Designing a minibinder for a Dialister flavodoxin-like protein

A phenylalanine at the head of an oily run of loop residues marks this site on the target, a flavodoxin-like domain-containing protein from Dialister. The binder is an 86-residue, three-helix miniprotein. All structures and binding effects described here are computed, and none is measured in a laboratory.

Target: MRIAVRYYSRGGSTEKAARAIAREAGERAETTDKPLNRRVDLLFIGSGIYKGHIDSHVKDFIESLSPDKVGKAVFFSTAMMGGGKSDEEVRKLLEKKGIPMDTRTFHCHGQFLFFHRGHPDRKDLLDAEIFAKKIIRK

Starting binder: GELEARRAALEDIMRDLMNALIPAADDDKEFKKLARQLIAATREYLKVAKAISGGGKDAEDVALVKDYNRSIDILLDIIERIEANN

Predicted complex (target, then binder):
Amino acid sequence: MRIAVRYYSRGGSTEKAARAIAREAGERAETTDKPLNRRVDLLFIGSGIYKGHIDSHVKDFIESLSPDKVGKAVFFSTAMMGGGKSDEEVRKLLEKKGIPMDTRTFHCHGQFLFFHRGHPDRKDLLDAEIFAKKIIRK
Amino acid sequence: GELEARRAALEDIMRDLMNALIPAADDDKEFKKLARQLIAATREYLKVAKAISGGGKDAEDVALVKDYNRSIDILLDIIERIEANN
Repeated sequence: MRIAVRYYSRGGSTEKAARAIAREAGERAETTDKPLNRRVDLLFIGSGIYKGHIDSHVKDFIESLSPDKVGKAVFFSTAMMGGGKSDEEVRKLLEKKGIPMDTRTFHCHGQFLFFHRGHPDRKDLLDAEIFAKKIIRK
Repeated sequence: GELEARRAALEDIMRDLMNALIPAADDDKEFKKLARQLIAATREYLKVAKAISGGGKDAEDVALVKDYNRSIDILLDIIERIEANN
């Protein structure tokens, strides 16, 4: 199984979650600036969520994807102020590209000023690893 | 002193603005207004914090400034997205 992990992180919170997922997958976490060089069976896509929306860099990345290069996408995020409609936002973008999305997603808090200081914490990162393991094993 | 009292007052203002942003998430006009106020208060807080620490040169002060400026950049991006949708 070929796996890739792509994320964009402004404050480092999404990067931490991406690295935990990538470690479980046996892959490197790379930013959305790095294109897919070959087809992957499973693409993990990570974004910070701000005011209920994914990062524009992640939106641009999804819009650049080719359906013949991605078997299935999996979304994860760090949310500072809530992110409930971000799953739907990502699903719609992937549907436009003809890329299936796993219905299972991972979300945790990310720090913002003095809100959620220290997040993602050790438990959040462990939960991200468990999430990745469940997705990969299936 | 006066700087420490000013910092504490700015912390209270910033906390109130952050707490007001959460319920404003579905109101673009109100969110943008509060976000601008939070940016201004955060920038003033950083000036006062720097003055208290005698220039802000230790690693903890540098990391705080960097982290809070990242948060300001996030708020500016949200404002830009709101304005682009109007």

Each trial changes the parent sequence, meaning the best design so far. Residues belong to the binder unless marked as the target's.

1. Problem: Lysine in place of Ala25 and aspartate in place of Phe31 would impair predicted recognition. True? Solution: True, severely. In the parent sequence, the Ala25 backbone hydrogen-bonds to target Lys51, and Phe31 rests against target Lys51 and Met81. The variant cannot be placed reliably, so charge repulsion and lost ring packing are only possible causes.

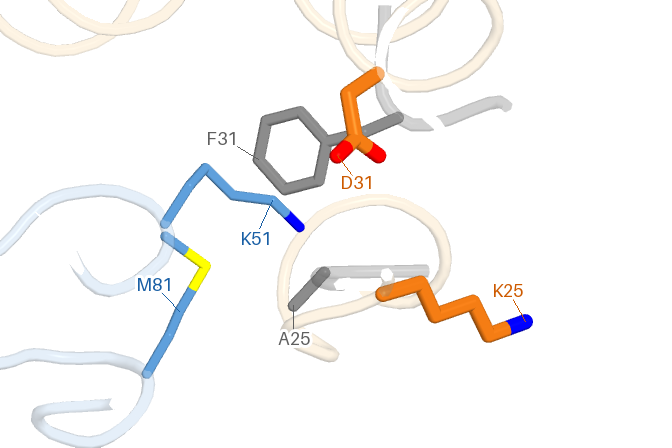
Lysine in place of Ala25 and aspartate in place of Phe31, with old side chains gray, new ones orange, and target Lys51 and Met81 blue. Each close-up shows one of several predicted models, with close polar atoms joined by dashes; only those that persist from model to model count as bonds in the text.

2. Problem: Do glutamate in place of Asp77 and valine in place of Arg81 enhance binding? Solution: No, they reduce predicted binding. Asp77 forms a salt bridge with target Arg10, while Arg81 grazes target His53 and Ile54. A longer acid might fit that bridge poorly, but the variant's position is uncertain.

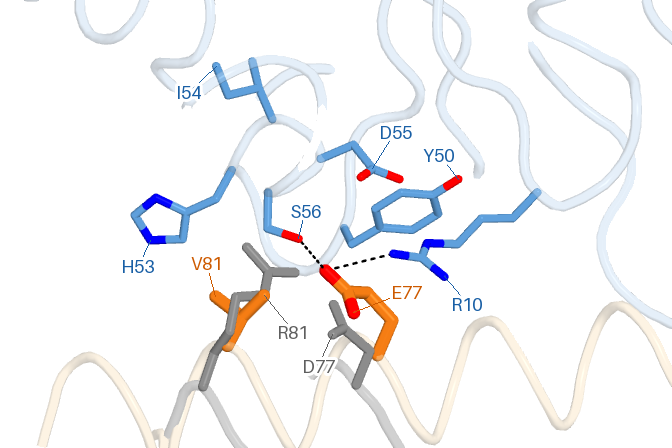
Glutamate in place of Asp77 and valine in place of Arg81, with target Arg10, His53 and Ile54.

3. Problem: How does methionine in place of Phe31, with glutamate in place of Arg70, compare with the parent sequence? Solution: Its predicted affinity falls far short. Arg70 only brushes target Arg10 and Gly11, so losing the ring against target Lys51 and Met81 may matter more. No dependable arrangement emerges to confirm this.

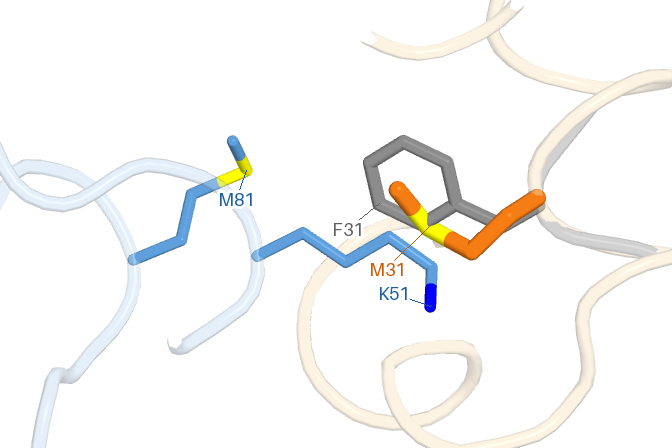
Methionine in place of Phe31, overlaid on the earlier design's pose, with target Lys51 and Met81.

4. Problem: Phenylalanine in place of Met18 and tryptophan in place of Phe31 would impair recognition. True? Solution: Not true; predicted recognition improves greatly. Met18 lies along target Phe112 through Phe115, whereas Phe18 meets target Met81, Phe112, Phe115 and His116. Trp31 keeps the contacts with target Lys51 and Met81, and Leu21 now reaches that methionine too. The rings may fill the space between target loops better, outweighing losses such as the salt bridge from Asp67 to target Arg117. Both changes carry forward.

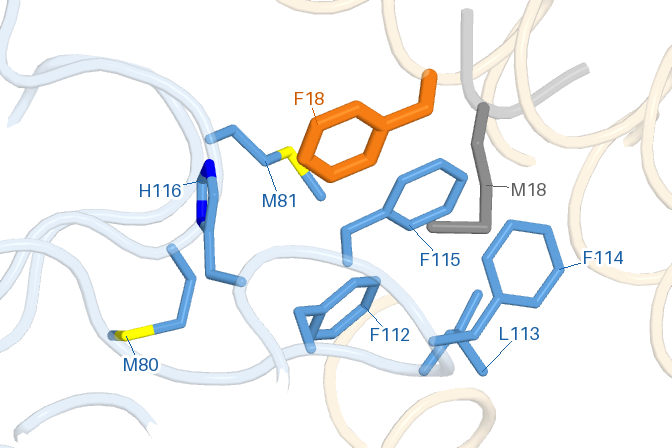
Phenylalanine in place of Met18, with target Met80, Met81 and Phe112 through His116.

5. Problem: Do valines in place of Leu75 and Ile82 enhance binding? Solution: No, predicted binding is essentially unaltered, and the parent sequence stays. Position 75 still touches target Phe112 and position 82 target Lys51, so smaller nonpolar side chains appear sufficient.

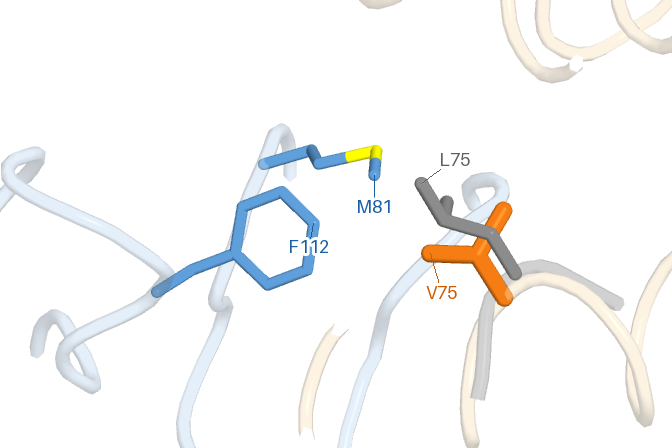
Valine in place of Leu75, with target Met81 and Phe112.

6. Problem: How does affinity compare with aspartate in place of Tyr68 and alanine in place of Ser71? Solution: It is predicted to fall short of the parent sequence. Both positions still touch target Leu113, but the hydrogen bond from Tyr68 to the backbone of target Phe114 disappears, and Ile78 leaves target Lys51. A short acid probably suits this oily surface less than a ring does.

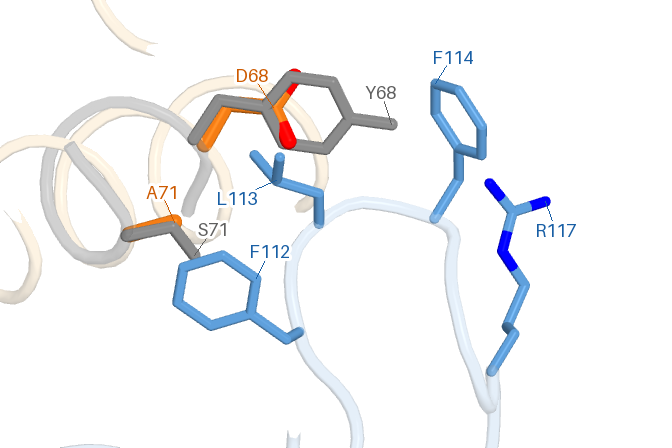
Aspartate in place of Tyr68 and alanine in place of Ser71, with target Phe112, Leu113 and Phe114.

7. Problem: Serine in place of Met14 and tryptophan in place of Leu38 would impair recognition. True? Solution: True, modelled recognition suffers badly. Ser14 loses methionine's hold on target Phe114, and Glu11 and Arg15 also lose contact with that loop. Trp38 touches target Leu113 as leucine does. Either lost nonpolar cover or added bulk could be responsible.

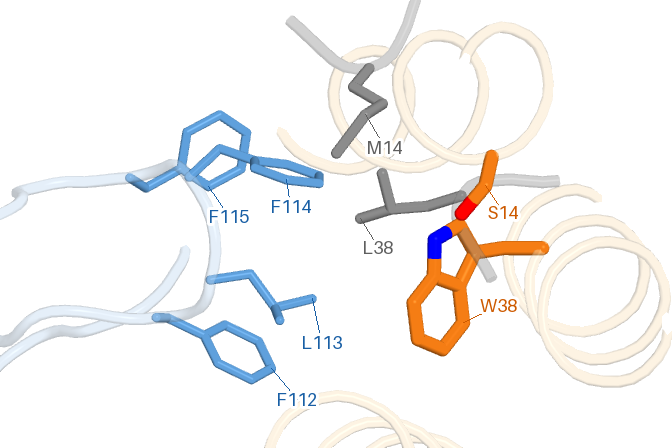
Serine in place of Met14 and tryptophan in place of Leu38, with target Phe112 through Phe115.

8. Problem: Do leucine in place of Met14 and aspartate in place of Ser71 enhance binding? Solution: No, they reduce computed binding. Leu14 still meets target Phe114, and Asp71 adds a hydrogen bond to the backbone of target Leu113, but Phe18 separates from target Phe112. Branched leucine may seat the first helix less well than flexible methionine.

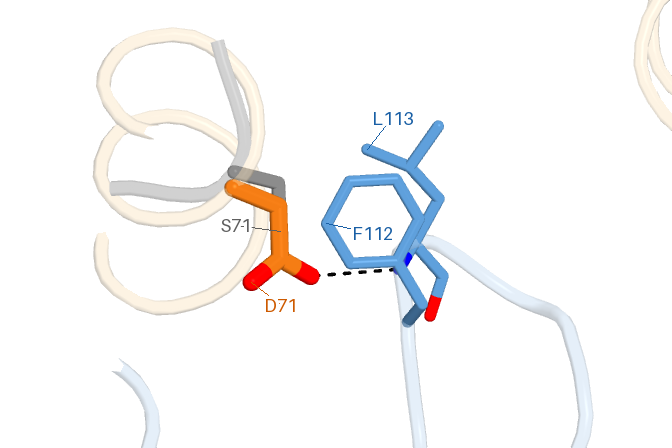
Aspartate in place of Ser71, with target Phe112 and Leu113.

9. Problem: How does tyrosine in place of Glu11, with alanine in place of Leu21, compare with the parent sequence? Solution: It falls short in predicted affinity. Tyr11 keeps the contact with target Phe114, but Ala21 scarcely reaches target Met81, which also loses Trp31. Uncovering this methionine is a plausible cost.

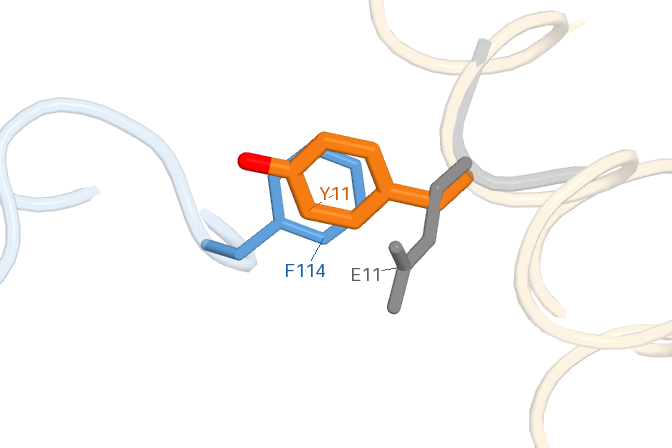
Tyrosine in place of Glu11, with target Phe114.

10. Problem: Aspartate in place of Tyr68 and histidine in place of Arg81 would impair recognition. True? Solution: True, predicted recognition drops sharply. Asp68 again lacks the bond to the backbone of target Phe114. His81 removes a like charge near target Arg10 but gives up a hydrogen bond to target Ser56. Both Asp68 variants fare poorly, which suggests that the ring matters.

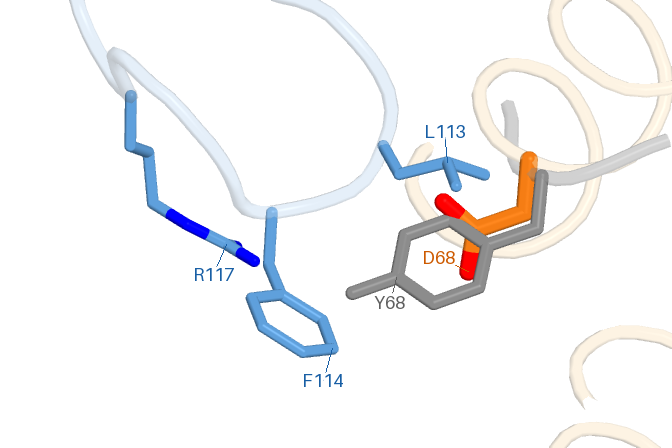
Aspartate in place of Tyr68, with target Leu113, Phe114 and Arg117.

11. Problem: Do isoleucine in place of Met14 and alanine in place of Ile22 enhance binding? Solution: No, they greatly reduce expected binding. Ile14 touches target Phe115 as well as Phe114, but target Met81 loses Trp31 and most of its contact with position 22. As in trial 9, thinner packing around that methionine may contribute.

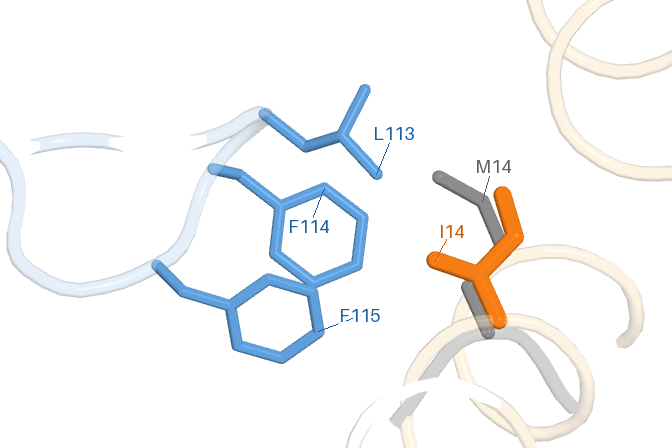
Isoleucine in place of Met14, with target Leu113, Phe114 and Phe115.

12. Problem: How does aspartate in place of Ser71, with glutamate in place of Arg81, compare in affinity? Solution: It is predicted to outperform the parent sequence. Glu81 turns a like-charge encounter with target Arg10 into a salt bridge and keeps the hydrogen bond to target Ser56, although Asp77 loses its own bridge. Asp71 bonds to the backbone of target Leu113, as in trial 8. The charge reversal is a likely contributor, though it is not tested alone. Both changes carry forward.

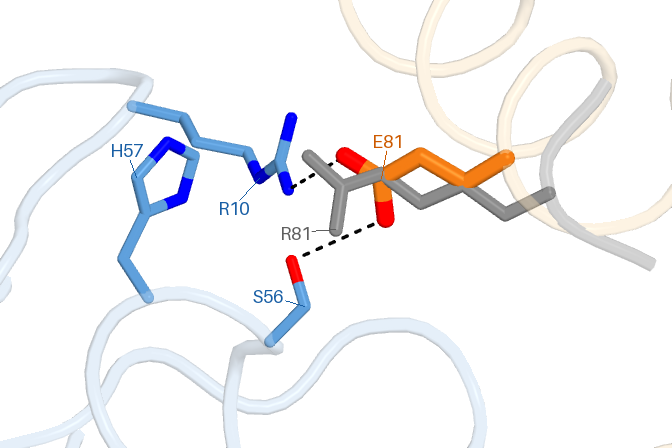
Glutamate in place of Arg81, with target Arg10, Ser56 and His57.

13. Problem: Threonine in place of Asp61 and histidine in place of Asp67 would impair recognition. True? Solution: Not true; modelled recognition improves. Position 67 trades a salt bridge with target Arg117, regained in trial 12, for packing against target Gln111. Position 61 has no lasting target contact before or after. These contacts do not clearly explain the gain. Both changes carry forward.

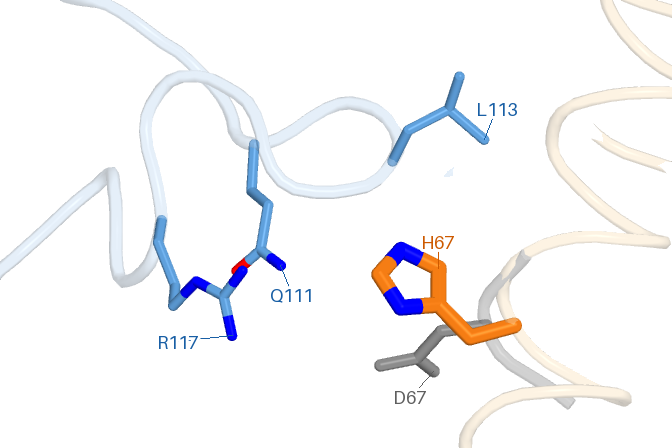
Histidine in place of Asp67, with target Gln111, Leu113 and Arg117.

14. Problem: Do glutamate in place of Trp31 and isoleucine in place of Leu38 enhance binding? Solution: No, predicted binding is much weaker. Glu31 still touches target Lys51 but loses target Met81, and Ile38 only skims target Leu113. Ala25, Asp28 and Ile82 each lose an interaction with that lysine, suggesting that an opposite charge cannot replace a broad ring beside it.

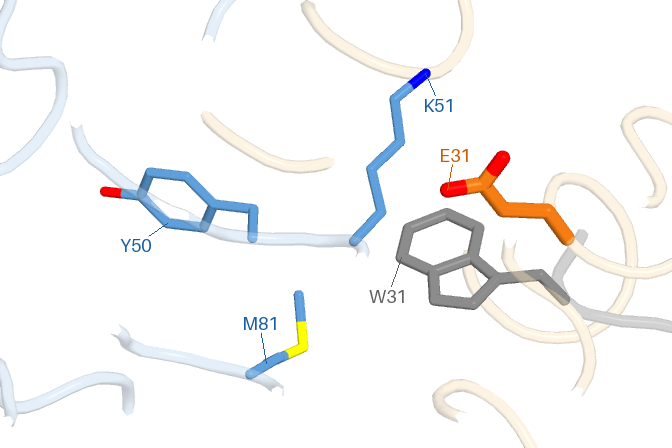
Glutamate in place of Trp31, with target Tyr50, Lys51 and Met81.

15. Problem: How does tyrosine in place of Phe18, with lysine in place of Arg70, compare in affinity? Solution: The prediction closely matches the parent sequence, which stays. Tyr18 adds hydrogen bonds to target His116 and the backbone of target Met80, perhaps offset by Trp31 leaving target Met81. Position 70 remains at the fringe, near target Arg10.

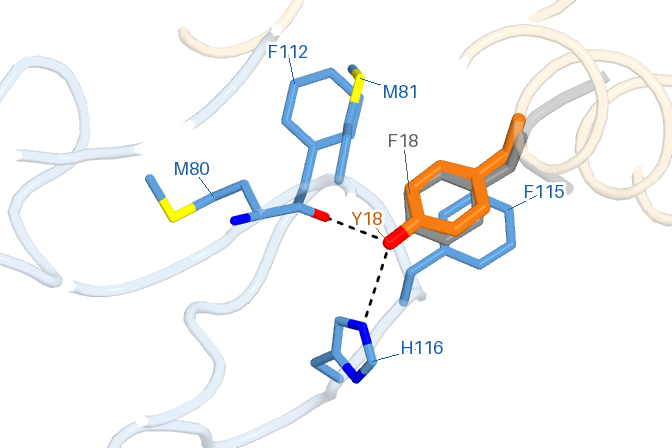
Tyrosine in place of Phe18, with target Met80, Met81 and His116.

16. Problem: Tyrosine in place of Ala25 and phenylalanine in place of Tyr68 would impair recognition. True? Solution: Not true; predicted recognition holds steady, and neither change is kept. Tyr25 retains its backbone bond to target Lys51 and extends to target Gly52, His53 and Gly84. Phe68 loses the hydrogen bond but still lies against target Leu113 and Phe114, so the ring may matter more than its hydroxyl.

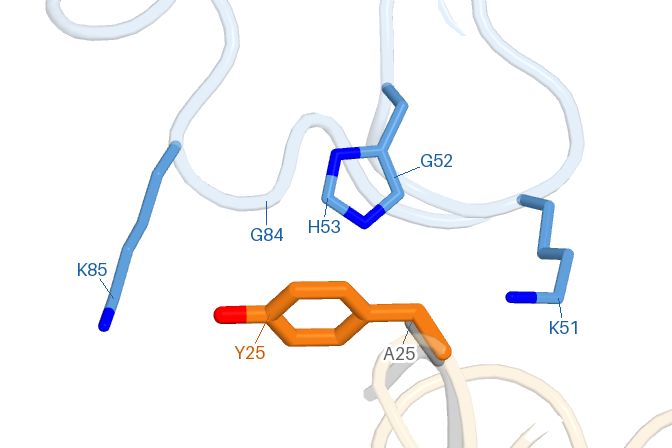
Tyrosine in place of Ala25, with target Lys51, Gly52, His53 and Gly84.

17. Problem: Do tyrosine in place of Phe18 and glutamine in place of Ala25 enhance binding? Solution: No, computed binding is about the same, and the parent sequence stays. Tyr18 again gains hydrogen bonds while Trp31 loses target Met81. Gln25 reaches target Gly52 and keeps the bond to target Lys51, whose use of the binder's backbone may explain the tolerance.

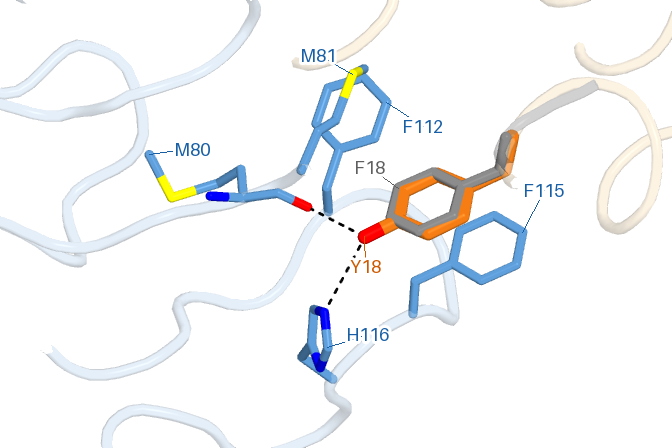
Tyrosine in place of Phe18, with target Met81, Phe112 and Phe115.

18. Problem: How does tyrosine in place of Phe18, with glutamate in place of Asp71, compare with the parent sequence? Solution: It matches closely in predicted affinity and is not kept. Glu71 preserves aspartate's packing and its bond to the backbone of target Leu113. Tyr18 makes its extra hydrogen bonds, possibly balanced by lost packing of Trp31 on target Met81 and Tyr68 on target Phe114.

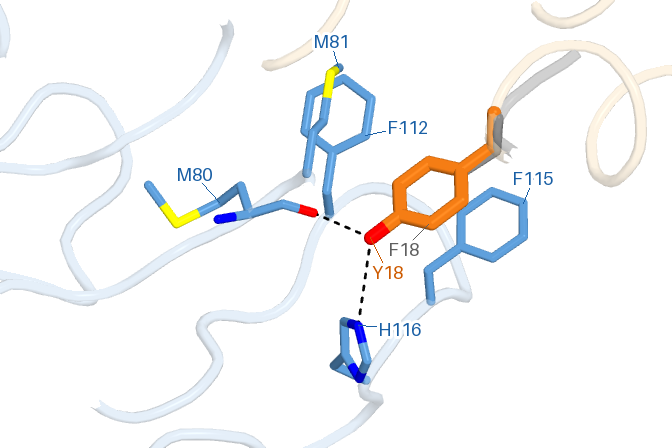
Tyrosine in place of Phe18, with target Met80, Phe112 and His116.

The best design is that of trial 13, which is predicted to bind far better than the start. It differs by carrying Phe18, Trp31, Thr61, His67, Asp71 and Glu81.

Final binder: GELEARRAALEDIMRDLFNALIPAADDDKEWKKLARQLIAATREYLKVAKAISGGGKDAETVALVKHYNRDIDILLDIIEEIEANN

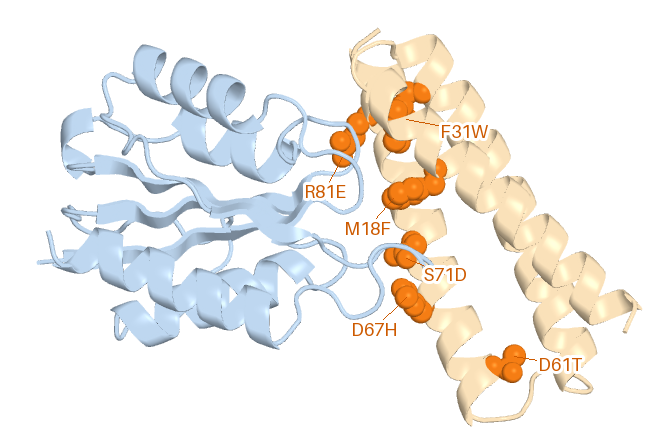
The whole final complex, with the target pale blue, the binder pale orange and side chains that differ from the start as orange spheres.

The predictions favor nonpolar cover over target Met81 and the target loop from Phe112 to Phe115. Aromatic rings at binder positions 18, 31 and 68 supply it, supported by Met14, Leu21, Ile22, Leu38 and leucine or valine at 75. Around this core, they favor holding target Lys51 with Trp31, Asp28 and the backbone at 25, an acid at 81 facing target Arg10, and either acid at 71 bonding to the backbone of target Leu113. Histidine at 67 is favored together with threonine at 61.

Because the changes come in pairs, individual warnings are inferences. The predictions disfavor removing the ring at 31 or 68, especially for an acid, shrinking 21 or 22 to alanine, and the tested replacements of Met14 and Leu38. Extra contacts from 18 or 25 are tolerated but bring no clear predicted gain.